# An antibody Fv against the N-terminus of a transposase family protein

A methionine at the very tip of the chain marked this site on a transposase family protein from Burkholderiales. It began a short, mostly hydrophobic tail that lay between the Fv's heavy and light chains and led into a helix. All structures and outcomes here were computed, and none was verified by measurement.

Target sequence: MILSTEALFTAALGLQSPWQVKHVELDTAKHRIDFDVQCNAKRLSCPHCGHADQGVHDRISKSWRHLDFIQSEAWLHADGPRVDGTACGKTTLVPAPGATAGSG

Starting Fv: VH: QVQLVQSGAEVKKPGASVKVSCKASGYNFENSLLHWVRQAPGQGLEYMGWIFPGLGMTNYAQKFQGRVTMTRDTSISTVYMEVRRLRSDDTAVYYCATSLYGSTVWGQGTLVTVSS VL: DIVMTQSPSSLSASVGDRVTITCRASQNIGGLLHWYQHEPGKAPKLLIYAADNLAGGVTSRFSGSGSGTDFTLTISTLQPEDFATYYCLQSGYGSETFGGGTKVDIK

Modelled complex:
Amino acid sequence: MILSTEALFTAALGLQSPWQVKHVELDTAKHRIDFDVQCNAKRLSCPHCGHADQGVHDRISKSWRHLDFIQSEAWLHADGPRVDGTACGKTTLVPAPGATAGSG
Amino acid sequence: QVQLVQSGAEVKKPGASVKVSCKASGYNFENSLLHWVRQAPGQGLEYMGWIFPGLGMTNYAQKFQGRVTMTRDTSISTVYMEVRRLRSDDTAVYYCATSLYGSTVWGQGTLVTVSS
Amino acid sequence: DIVMTQSPSSLSASVGDRVTITCRASQNIGGLLHWYQHEPGKAPKLLIYAADNLAGGVTSRFSGSGSGTDFTLTISTLQPEDFATYYCLQSGYGSETFGGGTKVDIK
């Protein structure tokens, strides 16, 4: 398929599988672009203990700021997965690529 | 329904410029990439580049850098593609296209003939 | 830009034949390879996207495979309506390239 807008911005935001842009919403009048980002993997590595193929417990909504695109303020929005680590016994949020500590 | 409607056929002399329009309807024009592809008689498809109309971002295939300019007028949901310093091998059908919902929608094509 | 080498440039086959067309990318493109059917006088039609996903409304006689640099389009049972030229397209980030095309003539 000729490059989609979502595929372009997945790359431009530095997102790698299983993270991808699902939707782009541009408001040129307000100088703002909003990206809905998703991670649809059902099995992920636990960020705390490192064990692969852990199940997703639930998802937590997060939003964070990105560098501007051509003078538009960029925001990313995701339902970030929390995984159940079988080795550590902890439920841990998988960090979205590019999110900083304390991001909303 | 998604539709791309292009301007009519053009005949140009070598060294001139041509500007082809592509009017979009049925989707969010500003949020979707719009691509240009051409096909010369008896030749294969040739990718030219894309524009993101909401921000005016463009990317051109290397062969067309410096000769092609893509612009838009968001008030009429229209993209323009201009080829400068035309040569006879620029004779082709030019298509605009966009990818939406796992599919590709194409304009009807615009024949540009460059003859001396 | 990534160079796509498509082969063969043309072929002739009979109705009912299995037809295989290949594309090779000049560098690893993962699964970012798509196949289009193009009939004279019509716009190109997407057949396969992301190497192996059938586009909506496309008959299951068409299938795709491959990853990295080597990709294949297969027509399992050639029909008279499959007379066309087939193109691969890589959709690399910021740049895209068509293969040279394969003209399929039905005997």

Binder residues carry H: or L: for the heavy or light chain, numbered sequentially along each, while target residues have no prefix. Each step mutated the current lead, meaning the best design up to that point.

## The helix face and the walls around the tail

The opening step paired H:Leu33 to Phe with H:Leu55 to Met; relative to the starting Fv, predicted binding deteriorated sharply. H:Leu33 had rested against Leu3, Ser4, Thr5 and Leu8, with its backbone hydrogen-bonded to Thr5, while H:Leu55 had met Leu26. The variant could not be placed reliably on the target, so its contacts were unknown, and it was dropped.

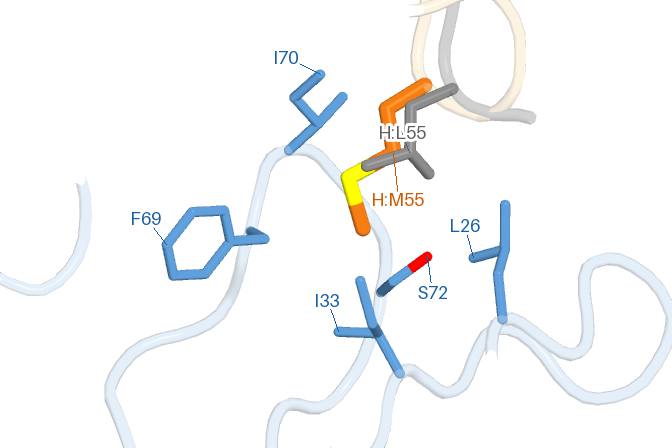
H:Leu55 to Met near Leu26, Phe69 and Ile70, with the old side chain gray, the new one orange and target residues blue. In every panel, a dashed line is a polar contact in that particular model; the text counts only contacts that most of the models share.

With H:Leu33 to Phe and H:Ala97 to Met, modelled affinity appeared far lower than the current lead's. H:Ala97 had only grazed Ile2, and again no dependable complex emerged. The phenylalanine shared with the previous step suggested crowding where tail meets helix, although it was never tested alone. Neither mutation was kept.

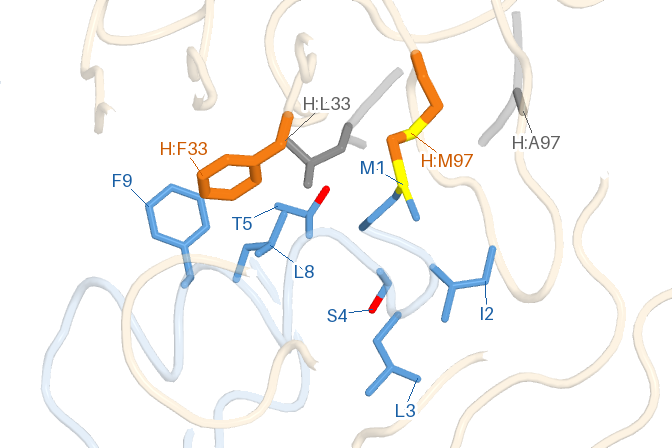
H:Leu33 to Phe and H:Ala97 to Met beside Met1 through Thr5, Leu8 and Phe9.

Once H:Leu55 to Ile and L:His34 to Leu were in place, the Fv was predicted to bind much more loosely, and both were discarded. L:His34 had lain against Met1 and hydrogen-bonded to its backbone, a bond that a leucine side chain cannot make. That loss was a plausible cause, but the complex was too uncertain to separate it from the altered branching beside Leu26.

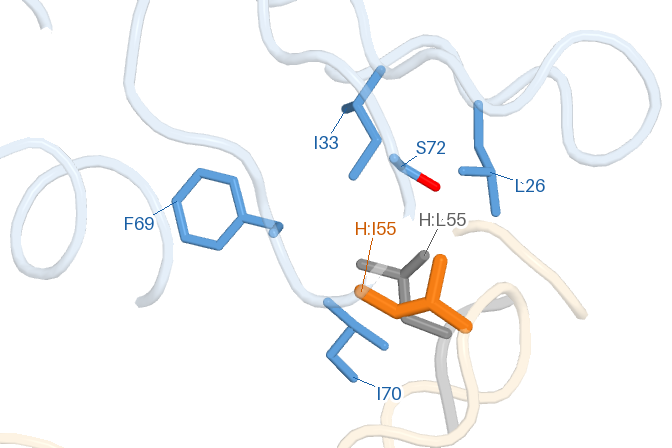
H:Leu55 to Ile near Leu26, Ile33, Phe69 and Ile70.

Next came L:Tyr49 to Trp with L:Glu96 to Tyr; against the current lead, computed binding fell steeply. L:Tyr49 had flanked Met1, while L:Glu96 had touched Ile2 and Leu3 and hydrogen-bonded to the Leu3 backbone. Larger rings may have obstructed the tail or removed a needed acceptor, though no trustworthy geometry was available to show it. The pair was set aside.

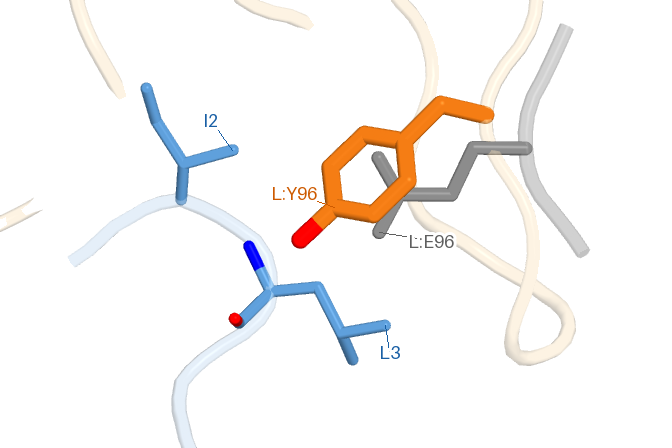
L:Glu96 to Tyr beside Ile2 and Leu3.

## The CDR3 loops and their neighbours along the tail

For H:Ala97 to Leu with L:Gly94 to Glu, predicted affinity seemed about the same as the current lead's. The leucine turned a glancing contact with Ile2 into closer packing, while the glutamate, like the glycine, found no steady partner. The added packing brought no evident net gain, and the starting Fv remained the lead.

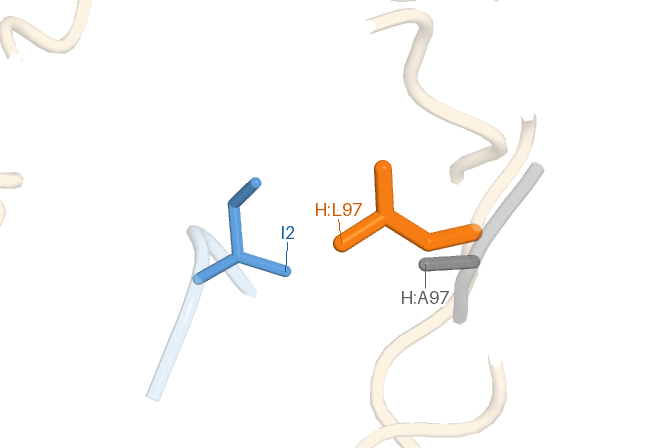
H:Ala97 to Leu beside Ile2.

After H:Thr104 to Glu and L:Tyr49 to Pro were introduced, the Fv was modelled as binding more tightly and became the current lead. The threonine had scarcely reached Met1 and Ile2, whereas the glutamate lay along both and hydrogen-bonded to the Ile2 backbone. H:Ser99 gave up its own bond to that backbone, and the proline retained little of the tyrosine's contact with Met1. An extended tail exposes backbone amides that suit a carboxylate, so the glutamate was the likelier contributor, though it was not isolated.

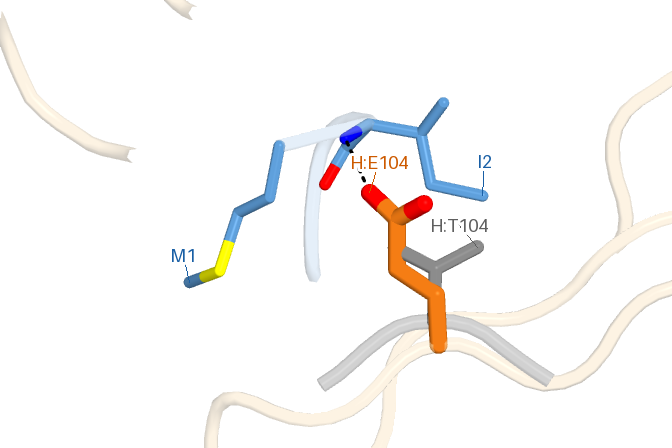
H:Thr104 to Glu beside Met1 and Ile2.

The following step combined H:Ser32 to Leu with L:Ser91 to Thr; relative to the current lead, predicted binding improved, and both were carried forward. Before and after, the heavy-chain position only brushed Thr5 and the light-chain position only brushed Met1. Elsewhere, H:Leu55 gained contact with Phe9, H:Asn31 lost its bond to the Leu26 backbone, and L:Glu96 lost its packing against Leu3. These mixed shifts did not clearly explain the gain.

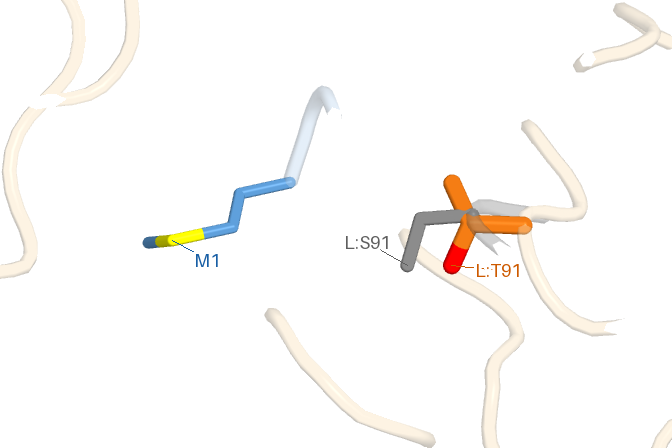
L:Ser91 to Thr beside Met1.

The variant with H:His35 to Tyr and H:Ser103 to Phe appeared to have far lower computed affinity than the current lead, and was dropped. The histidine had contacted Ile2 and Leu3 and bonded to the Leu3 backbone, but tyrosine kept only the Leu3 packing. The phenylalanine lost even the serine's faint contact with Met1, and H:Glu104 also came away from that residue. New contacts from H:Asn31 to Leu26 and from H:Tyr47 to Leu3 apparently could not offset a disturbed tail.

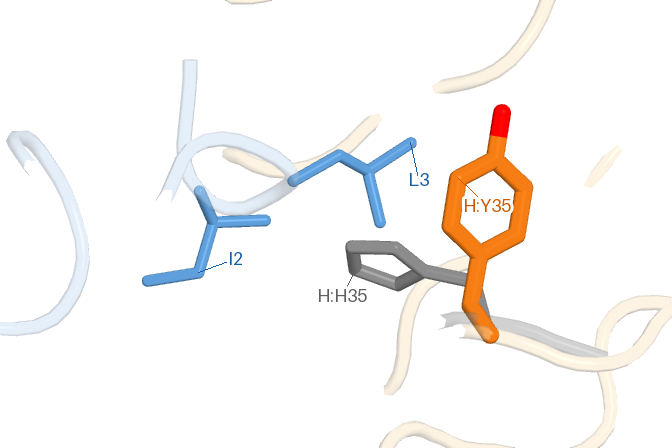
H:His35 to Tyr beside Ile2 and Leu3.

Once H:Leu33 to Tyr and L:Pro49 to Lys were made, the Fv was expected to bind far more loosely, so the lead stood. The tyrosine kept Thr5 and Leu8 and reached Phe9, but gave up Leu3 and Ser4. Nearby, H:Phe52 and H:Asn31 lost interactions with Thr5, while the lysine stayed as marginal to Met1 as the proline. This added to the suspicion that an aromatic ring was too bulky in place of H:Leu33.

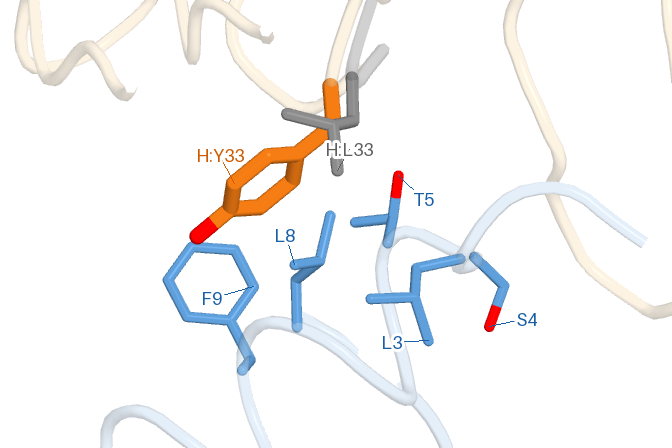
H:Leu33 to Tyr among Leu3, Ser4, Thr5, Leu8 and Phe9.

H:Gly102 to Tyr was then tried with H:Glu104 to Asp; against the current lead, modelled binding deteriorated, and neither was retained. Aspartate preserved the packing and backbone bond at Ile2 but, being one carbon shorter, no longer covered Met1. The tyrosine did settle against Met1, which the glycine had hardly touched, yet it may have been a poor substitute for the glutamate's reach.

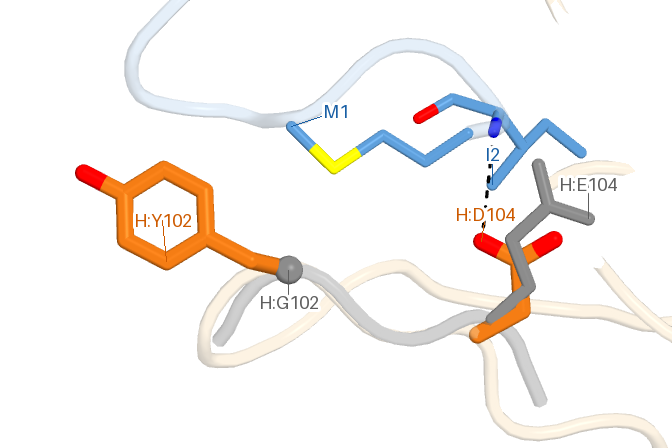
H:Glu104 to Asp and H:Gly102 to Tyr beside Met1 and Ile2.

With H:Glu104 to Ala and L:His34 to Tyr, predicted affinity looked far lower than the current lead's. Alanine made no lasting contact, and tyrosine still met Met1 but lacked the histidine's bond to its backbone. Although L:Tyr36 gained a bond there and H:Trp106 contacted Ile2, removing the original polar partners probably cost more. The pair was rejected.

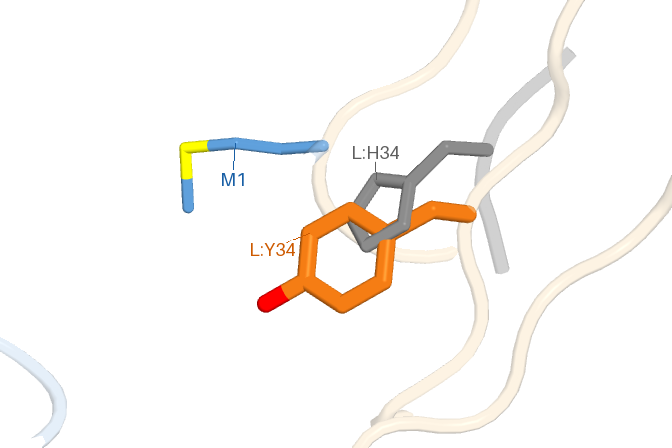
L:His34 to Tyr beside Met1.

## CDR-H1 and CDR-L3

When H:Asn31 to Ser and H:Gly102 to Arg were installed, the Fv was predicted to bind more loosely, and the lead was unchanged. Serine retained the bond from its own backbone to Thr5 but lost the asparagine's bond to the Val24 backbone, perhaps through shorter reach. Arginine, like glycine, only skimmed Met1, adding charge without a new contact. Either mutation could have been responsible.

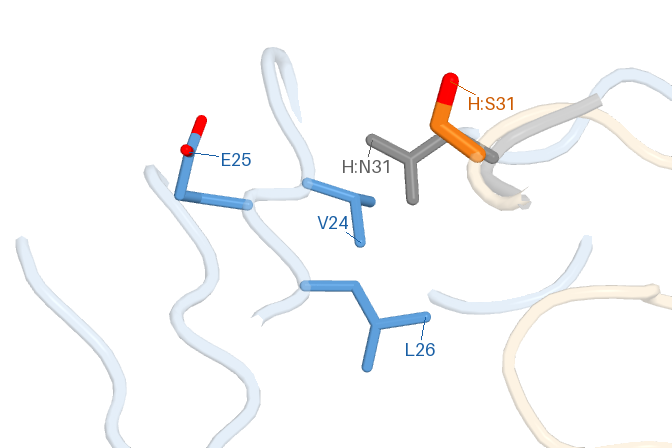
H:Asn31 to Ser near Val24, Glu25 and Leu26.

Another step joined L:Leu89 to Met with L:Thr91 to Phe; relative to the current lead, computed binding deteriorated greatly, and both were abandoned. Methionine met Ile2 as leucine had, and phenylalanine remained at the fringe of Met1, so the local contacts offered no explanation. Farther away, H:Asn31 lost its bond to Thr5 and H:Leu55 left Phe9, hinting that the added bulk had shifted the target.

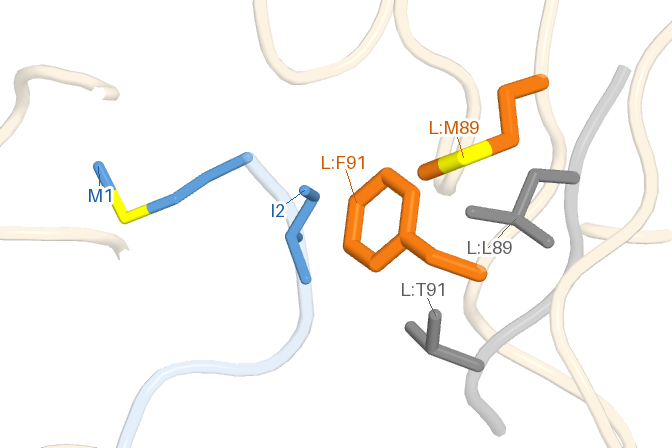
L:Leu89 to Met and L:Thr91 to Phe beside Met1 and Ile2.

For H:Leu33 to Pro with L:Gly94 to Leu, modelled affinity appeared higher than the current lead's, and the variant took its place. Where glycine had made no steady contact, leucine covered Leu8, Ala11 and Ala12, a nonpolar patch on the helix. Proline stayed against Ser4, Thr5 and Leu8 but lost Leu3 and, having no amide hydrogen, the backbone bond to Thr5. L:Thr91 and L:Glu96 closed on Leu3 instead, H:Met57 reached Phe69, and H:Asn31 released Val24. The new hydrophobic packing plausibly outweighed the lost bonds, but the credit belonged to the pair.

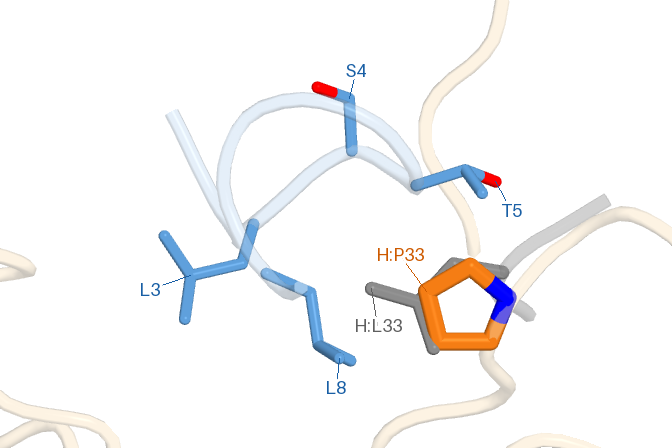
H:Leu33 to Pro among Leu3, Ser4, Thr5 and Leu8.

Once H:Asn31 to Gln and L:Leu94 to Tyr were in place, the Fv was expected to bind more loosely, and neither was kept. Glutamine preserved the Thr5 bond and added one to the Leu26 backbone. Tyrosine touched Leu3 and Ala11 and bonded to the Leu8 backbone, but surrendered the packing against Leu8 and Ala12, while L:Glu96 lost its bond to Leu3. The new hydrogen bonds seemingly did not repay those losses.

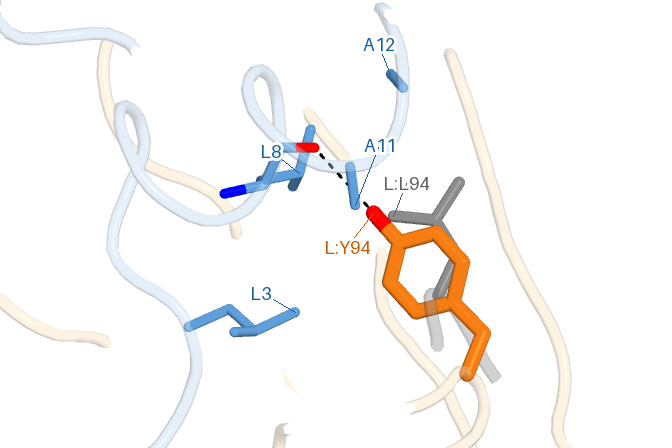
L:Leu94 to Tyr near Leu3, Leu8, Ala11 and Ala12.

## The whole interface

The best design carried H:Ser32 to Leu, H:Leu33 to Pro, H:Thr104 to Glu, L:Tyr49 to Pro, L:Ser91 to Thr and L:Gly94 to Leu. Its predicted binding was far better than the starting Fv's, with moderate confidence in the modelled interface.

Final Fv: VH: QVQLVQSGAEVKKPGASVKVSCKASGYNFENLPLHWVRQAPGQGLEYMGWIFPGLGMTNYAQKFQGRVTMTRDTSISTVYMEVRRLRSDDTAVYYCATSLYGSEVWGQGTLVTVSS VL: DIVMTQSPSSLSASVGDRVTITCRASQNIGGLLHWYQHEPGKAPKLLIPAADNLAGGVTSRFSGSGSGTDFTLTISTLQPEDFATYYCLQTGYLSETFGGGTKVDIK

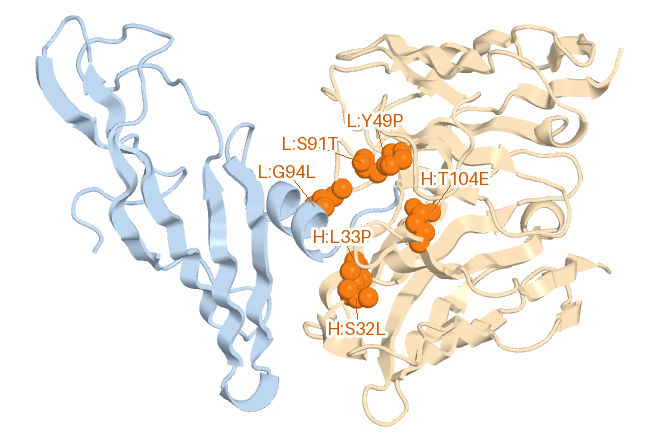
The final complex, with the target pale blue, the Fv pale orange and side chains that differ from the start as orange spheres.

The predictions favored holding the target's tail by both backbone and side chains. Polar residues supplied the backbone bonds: L:His34 to Met1, H:Glu104 and L:Tyr36 to Ile2, and H:His35 and L:Glu96 to Leu3. L:Leu46 and L:Leu89 gave nonpolar cover to Met1 and Ile2, respectively. Along the helix, the favored arrangement had compact H:Pro33 at its start, H:Trp50 on Leu8 and aliphatic L:Leu94 across Leu8, Ala11 and Ala12. Hydrophobic H:Phe52, H:Leu55 and H:Met57 shared the patch formed by Phe9, Leu26 and Phe69.

The predictions disfavored variants that replaced either histidine or H:Asn31, shortened H:Glu104, or put an aromatic ring at H:33, L:91, L:94 or L:96. Because every step changed a pair of residues, each of these single-position preferences remained an inference.